A site that mixes oily and charged side chains asks two things of a binder: cover the nonpolar surface, and leave the nearby charges with water or a partner. The largely helical site here, on a luciferase domain-containing protein from Streptosporangiaceae, posed that problem for a nanobody. Every structure and binding effect described below was predicted by computer, not measured.

Target: MLSRWRPVRDDSNMAVRAHTSDRSTEGVANVAAQLVRWPDLALKRTRRGLGFRSGGREIVRMPGDHTAELLLTTAVIDRWARVLTDCRRVTPGRDAGWVTMTIEGKADADLFLSLVSVAIKVNQASR

Starting nanobody: QVQLQESGGGLVQPGGSLRLSCAASGTTVSTSVMGWYRQAPGKERELVASIFSTGFTMYAESVEGRFTISRDNVKNTLYLQMNSLKPEDTAMYYCRDLDTDSWGQGTQVTVSS

A model of the two together, with the target as the first chain:
């Protein structure tokens, strides 16, 4: 059976974007600024953008100004498929276990940060 | 081992309210991704609401503005506040820990005049 599911609060939380300032909180820069303060992550700069490592494993990639990638693992993706797919904000990445997210506003940033906290946990459990 | 036990279901008239609870043991609600699912007769089980360890919440479009997921870290309990209930909300409601893929036994919600 097919099931459609969408975030209910997107338009209400996107009213925060009606408050949008010329000092944008959009894009990966804001997310990166928050992630550098997380003790479980180590920043790594590359020619193609910022990355973050957990326990020596790269789990976050930021190849563009509004694109972030995250290593969630195939097990988590399989378990969460309906939630991740129905959000339409998260798509399968090129590499196995990776997902891609476009970050355009606060709701996207908050979701991505939430997913990073999951990724840290699941990648620490896998030795 | 993870155990999840739902409670708070019952019979209610349209427009009424219920609060569902899910008591957890063997897992920590505040550090897991938790969700409420429901299954109506003849339909597949569907996600209703979820809450991440960060506190970020997501809801199915069908419960827009009527349901609120929350948690109590001291009691290790997940909640679903259900307001403005409709006959279409009639279902068995399940708590799920998405990190461990653990399910409760369910609690029945029936909305009927």
């Amino acid at each position: 059976m097919l099931s459609r599911w969408r975030p209910v609060r997107d338009d209400s939380n996107m009213a925060v974007r009606a408050h949008t300032s010329d000092r944008s909180t959009e894009g990966v820069a804001n997310v990166a600024a928050q992630l550098v303060r997380w003790p479980d992550l180590a920043l790594k700069r590359t020619r193609r953008g910022l990355g973050f490592r957990s326990g020596g494993r790269e789990i976050v990639r930021m190849p563009g100004d509004h694109t972030a990638e995250l290593l969630l693992t195939t097990a988590v993706i399989d378990r969460w498929a309906r939630v991740l797919t129905d959000c339409r904000r998260v798509t399968p990445g090129r590499d196995a276990g990776w997902v891609t997210m476009t970050i355009e506003g606060k709701a996207d940033a908050d979701l991505f940060l939430s997913l990073v906290s999951v990724a840290i946990k699941v990648n620490q459990a896998s030795r | 081992q993870v155990q999840l036990q739902e409670s708070g279901g019952g019979l209610v008239q349209p427009g009424g309210s219920l609060r569902l609870s899910c008591a957890a043991s063997g897992t920590t609600v505040s550090t897991s991704v938790m969700g409420w699912y429901r299954q109506a007769p003849g339909k597949e089980r569907e996600l209703v609401a979820s809450i991440f360890s960060t506190g970020f919440t997501m809801y199915a479009e069908s419960v827009e503005g009527r349901f609120t997921i929350s948690r109590d870290n001291v009691k290790n309990t997940l909640y679903l506040q259900m307001n403005s209930l409709k006959p279409e909300d009639t279902a068995m409601y399940y708590c799920r820990d998405l990190d461990t893929d653990s399910w409760g036994q369910g609690t029945q919600v029936t909305v009927s005049s």

Residues are numbered sequentially along each chain, not by an antibody scheme. In the starting model, the nanobody's CDR2 loop laid Phe52 against target Trp80, Leu111, Ser114, Leu115 and Val118, while CDR1 reached target Lys121 and CDR3 met target Arg79, Trp80 and Lys121. A script chose substitutions in the nanobody, and each variant was compared with the template, the best design up to that point.

## Positions 31, 57 and 98

Thr31 to Arg, Thr57 to Ile and Leu98 to Met were together predicted to be harmless, with no clear gain, so the template stayed. CDR1 position 31 bonded to target Lys121 through its backbone, which an arginine could also do. Ile57 in CDR2 found no steady partner. Met98 in CDR3 still lay against target Trp80, though the nanobody shifted and this residue's backbone hydrogen bond moved from Trp80 to Arg79.

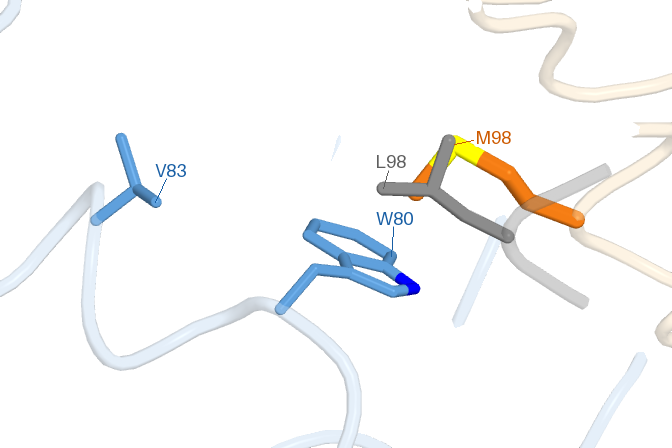
Leu98 to Met beside target Trp80 and Val83, with the old side chain gray, the new one orange and target residues blue. In every panel, a dashed line is a polar contact in that particular model; the description keeps to bonds found in a majority of the models.

## Positions 52, 56 and 58

Phe52 to Tyr, Phe56 to Lys and Met58 to Leu came out far behind in the prediction. These CDR2 residues had covered much of the site, with Phe56 on target Asp110 and Leu111 and Met58 on target Cys87. The variant could not be placed reliably. A hydroxyl and a charge may have suited that oily surface poorly, but no single substitution could be blamed.

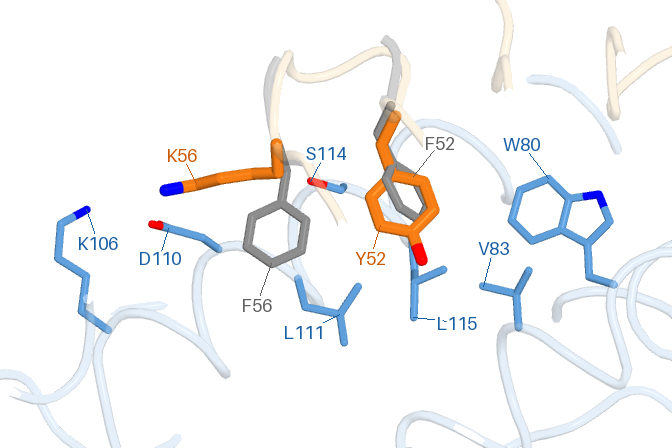
Phe52 to Tyr and Phe56 to Lys, overlaid on the template's pose, near target Trp80, Asp110, Leu111 and Leu115.

## Position 99

With Asp99 to Tyr, predicted affinity decreased. The CDR3 aspartate had formed a salt bridge with target Lys121 and a backbone hydrogen bond to target Arg79. No dependable binding mode emerged, plausibly because a bulky, neutral ring could not replace the charge pairing.

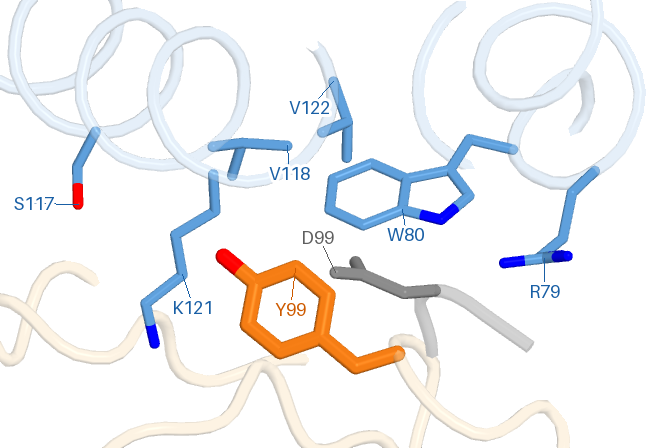
Asp99 to Tyr near target Arg79, Trp80 and Lys121.

## Positions 31, 57 and 96

The combination of Thr31 to Asn, Thr57 to Asp and Arg96 to Glu was predicted to be harmful. Thr31 had bonded to target Lys121, while Thr57 and CDR3's Arg96 only grazed target Arg9 and Arg79, respectively. Acids near those arginines might look attractive, yet the docking became uncertain, and the old contacts did not explain why.

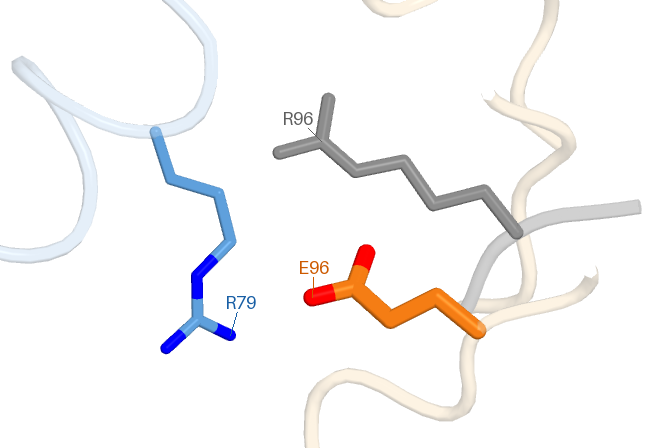
Arg96 to Glu beside target Arg79.

## Positions 33, 53 and 59

Val33 to Ala, Ser53 to Ala and Tyr59 to His came out ahead in the prediction and gave a new template. Each site lost contact: Ala33 in CDR1 now only brushed target Trp80 and Val118, and in CDR2, Ala53 gave up a hydrogen bond to target Ser117 and His59 left target Val8. Elsewhere, nanobody Ser32 gained a hydrogen bond to target Lys121, and nanobody Asp101 a salt bridge with target Arg79. Smaller side chains may have let the loops settle differently.

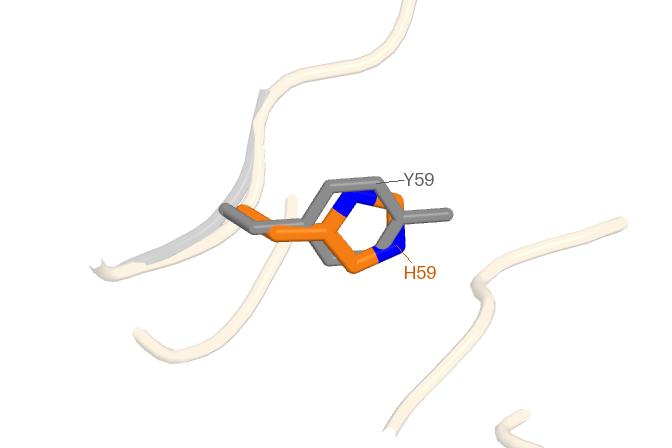
Tyr59 to His, with the old binder overlaid on the new pose and no target residue close enough to draw.

## Positions 31, 55 and 98

Predicted affinity decreased sharply with Thr31 to Asp, Gly55 to Tyr and Leu98 to Gln, and the model found no convincing placement. Thr31 and Gly55 had made little or no contact, whereas Leu98 had rested on target Trp80. A polar amide there, or a ring replacing the flexible CDR2 glycine, could have been costly.

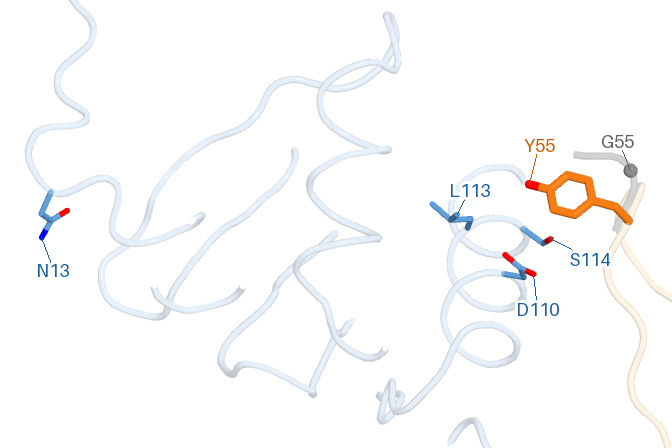
Gly55 to Tyr near target Asn13, Asp110, Leu113 and Ser114.

## Position 98

Leu98 to Ile was predicted to be helpful and was carried forward. Isoleucine kept the backbone bond to target Arg79 and the contact with Trp80, and also pressed against Arg79, perhaps because it branches closer to the backbone. Nanobody Thr57 gained a backbone hydrogen bond with target Val8, while nanobody Asp101 lost its salt bridge.

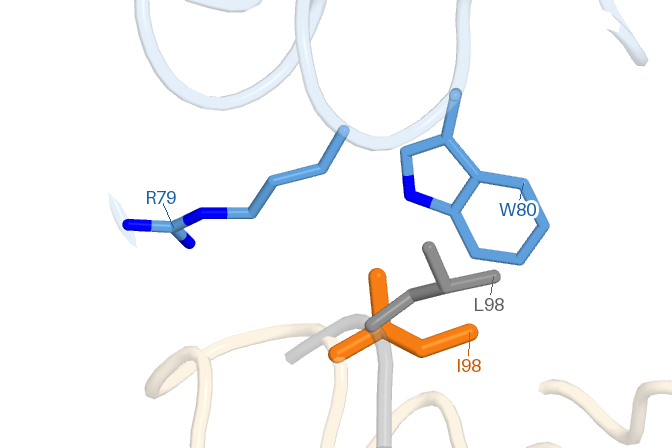
Leu98 to Ile beside target Arg79 and Trp80.

## Positions 27, 53 and 56

Thr27 to Glu, Ala53 to Leu and Phe56 to His fell far behind in the prediction, leaving no trustworthy complex. Thr27 in CDR1 had lacked a steady partner. Leucine might have crowded target Ser117, which Ala53 just reached, and histidine was a more polar cover for target Pro7 and Leu111 than Phe56 had been.

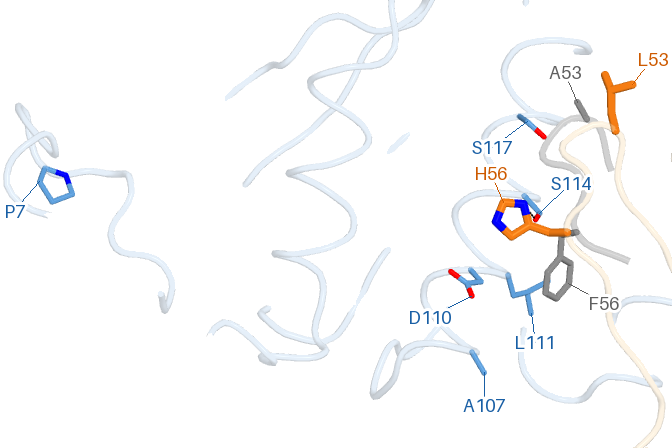
Phe56 to His and Ala53 to Leu near target Pro7, Asp110, Leu111 and Ser117.

## Positions 56, 57 and 96

Phe56 to Trp, Thr57 to Ser and Arg96 to Lys were predicted to be very harmful. In the template, Phe56 met target Pro7, Asp110 and Leu111, Thr57 hydrogen-bonded to target Val8, and Arg96 leaned on target Arg79 despite their like charges. The variant's position was unresolved. Tryptophan may have been too large, though it was not tested alone.

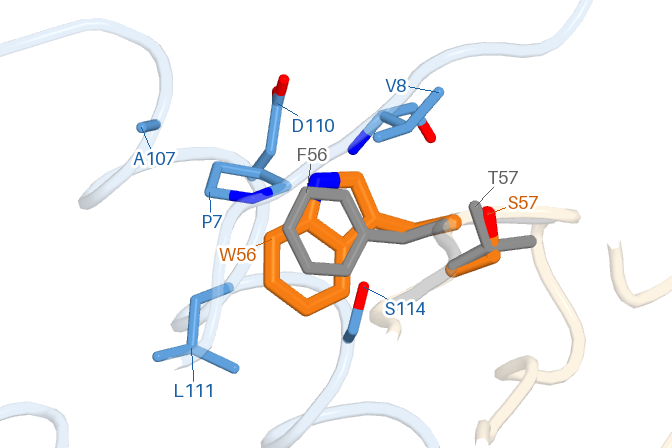
Phe56 to Trp and Thr57 to Ser, overlaid on the template's pose, near target Pro7, Val8, Asp110 and Leu111.

## Position 56

Phe56 to Gly brought a large decrease in predicted affinity. Without the ring, this position lost its hold on target Pro7, Asp110 and Leu111. The nanobody moved, and although its Met58 reached Leu111, its contacts with target Trp5, Val8 and Trp80 were eroded. A side chain here apparently helped to seat the whole interface.

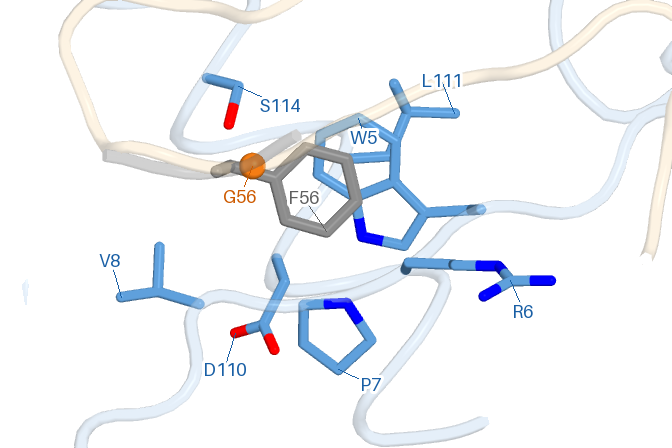
Phe56 to Gly near target Pro7, Val8, Asp110 and Leu111.

## Position 52

On its own, Phe52 to Tyr came out far behind in the prediction. The phenylalanine had nestled among target Trp80, Ser114, Leu115 and Val118, and one added hydroxyl left the complex ill-defined. That mostly nonpolar pocket probably had no room or partner for it. This substitution could also have accounted for the earlier loss at positions 52, 56 and 58.

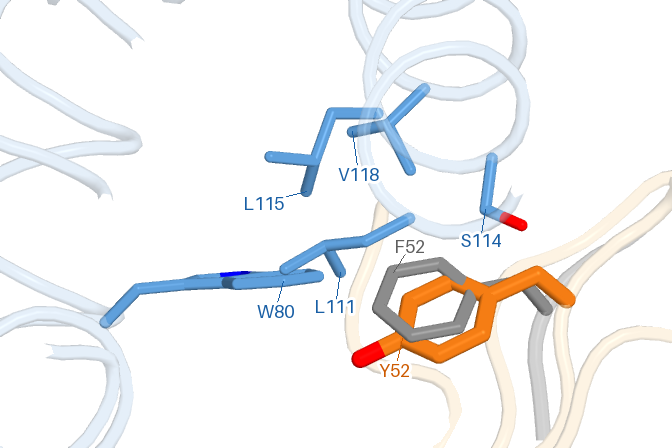
Phe52 to Tyr among target Trp80, Leu111, Ser114, Leu115 and Val118.

## Positions 56, 57 and 59

Predicted affinity increased with Phe56 to Leu, Thr57 to Lys and His59 to Trp, and this variant became the template. Leu56 kept target Asp110 and Leu111, trading Pro7 for Val8 and Ser114. Trp59 lay on target Met14, where histidine had only skimmed nearby loop residues. Lys57 gave up the hydrogen bonds to Val8, and nanobody Ala33 loosened from target Trp80. The new nonpolar packing may have outweighed those losses, but the credit could not be divided.

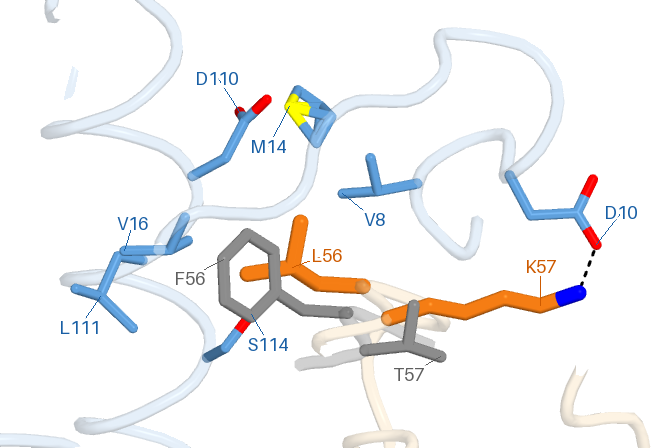
Phe56 to Leu and Thr57 to Lys near target Val8, Met14, Asp110, Leu111 and Ser114.

## Positions 32, 52 and 99

Ser32 to Arg, Phe52 to Tyr and Asp99 to Tyr were predicted to be strongly harmful, and yielded no credible docking. Both tyrosines had already fared poorly alone. Ser32 and Asp99 had both engaged target Lys121, so the variant also removed its partners and potentially set a like charge beside it.

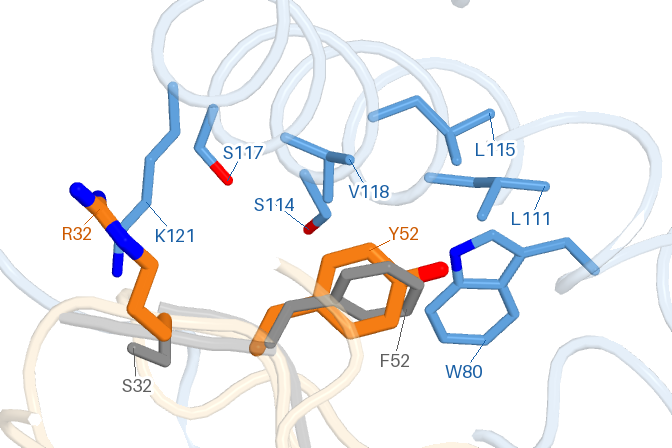
Phe52 to Tyr and Ser32 to Arg, overlaid on the template's pose, near target Trp80, Leu115, Val118 and Lys121.

## Position 56

Leu56 to Val landed far behind in the prediction. Leucine had spanned target Val8, Asp110, Leu111 and Ser114, but valine retained only Asp110, and nanobody Met58 lost target Val83. As with glycine, the likely trouble was insufficient reach.

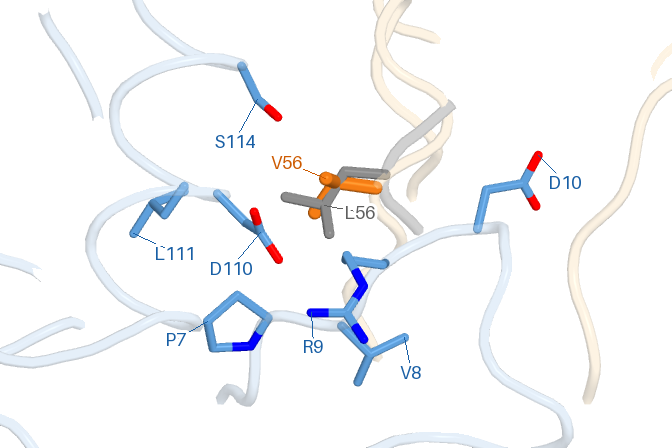
Leu56 to Val near target Val8, Asp110, Leu111 and Ser114.

## Position 98

Reverting Ile98 to Leu decreased predicted affinity. Both residues touched target Arg79 and Trp80, and as the nanobody shifted, its Asp101 even regained the salt bridge with Arg79. The contacts did not explain the loss, but it agreed with the earlier preference for isoleucine.

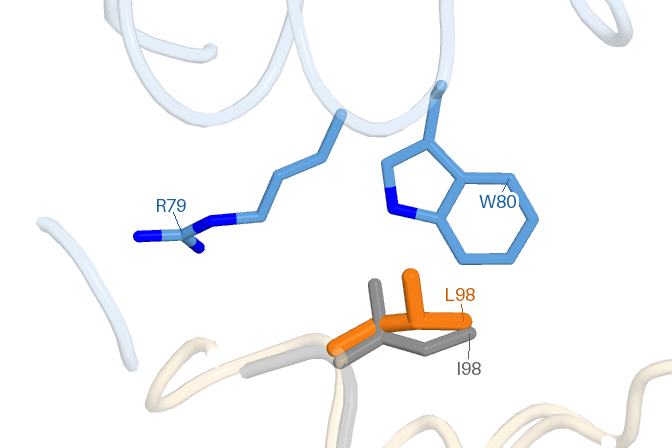
Ile98 to Leu beside target Arg79 and Trp80.

## Position 101

Asp101 to Ser was predicted to be very harmful. The CDR3 aspartate had rested against target Arg79, whereas serine hardly reached it and the nanobody repositioned. Even without a salt bridge, the negative charge may have eased the closeness of nanobody Arg96 to that arginine.

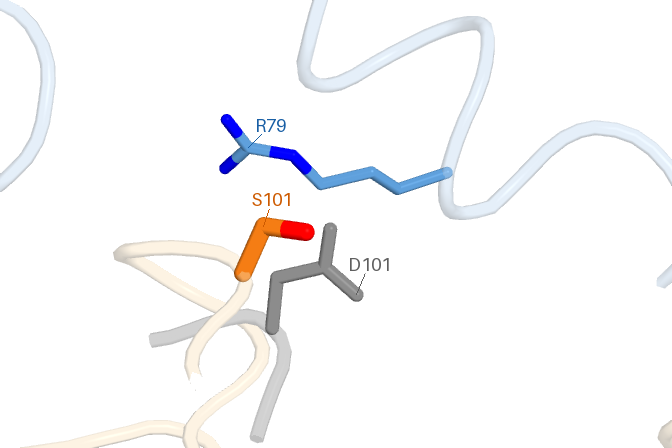
Asp101 to Ser beside target Arg79.

## Position 32

With Ser32 to Gly, predicted affinity decreased steeply. The serine's hydrogen bond to target Lys121 vanished, as did the backbone bond from neighboring Thr31. The nanobody resettled and loosened from target Asp110 and Arg79. A new salt bridge from its Asp97 to Lys121 and renewed packing on target Trp80 did not compensate, suggesting that serine had helped to anchor CDR1.

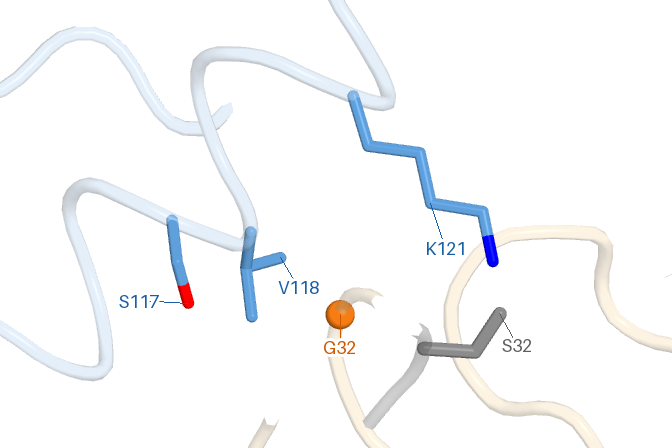
Ser32 to Gly, with the old binder overlaid on the new pose, near target Ser117, Val118 and Lys121.

## Positions 52, 56 and 96

Phe52 to Trp, Leu56 to Arg and Arg96 to Lys came out far behind in the prediction, with no reliable arrangement of the two proteins. A larger ring may have overfilled the pocket by target Trp80, and arginine brought charge to a position that had covered target Val8 and Leu111. The lysine's effect beside target Arg79 could not be separated.

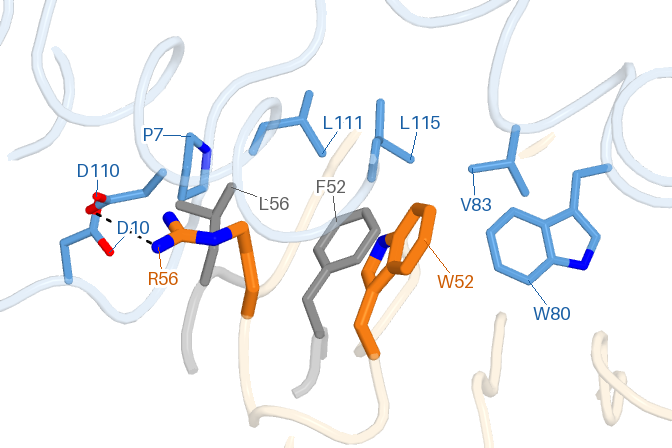
Leu56 to Arg and Phe52 to Trp near target Trp80, Asp110, Leu111 and Leu115.

## What the predictions favored

The best design was the variant that introduced Leu56, Lys57 and Trp59, which also carried Ala33, Ala53 and Ile98. It came out far ahead of the start in the prediction, with a confidently modelled interface.

Final nanobody: QVQLQESGGGLVQPGGSLRLSCAASGTTVSTSAMGWYRQAPGKERELVASIFATGLKMWAESVEGRFTISRDNVKNTLYLQMNSLKPEDTAMYYCRDIDTDSWGQGTQVTVSS

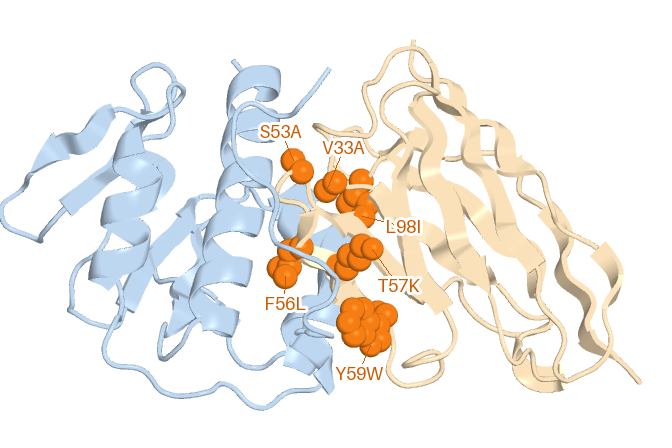
The final complex, with the target pale blue, the binder pale orange and side chains that differ from the start as orange spheres.

The predictions favored a closely fitted nonpolar center: nanobody Phe52 in the pocket of target Trp80, Leu111, Leu115 and Val118, a hydrophobic side chain with the reach of leucine or phenylalanine at position 56, and isoleucine over leucine at 98. Trp59 on target Met14 and the alanines at 33 and 53 belonged to helpful combinations, but were never tested alone.

Around that center, they favored polar partners for the target's positive charges: nanobody Ser32 and Asp99 for Lys121, and nanobody Asp101 for Arg79. They argued against a hydroxyl on the ring at 52, short side chains at 56, glycine at 32, and giving up either aspartate. Larger rings at 52 or 56 and polar residues at 56 also fared poorly, though only in combinations.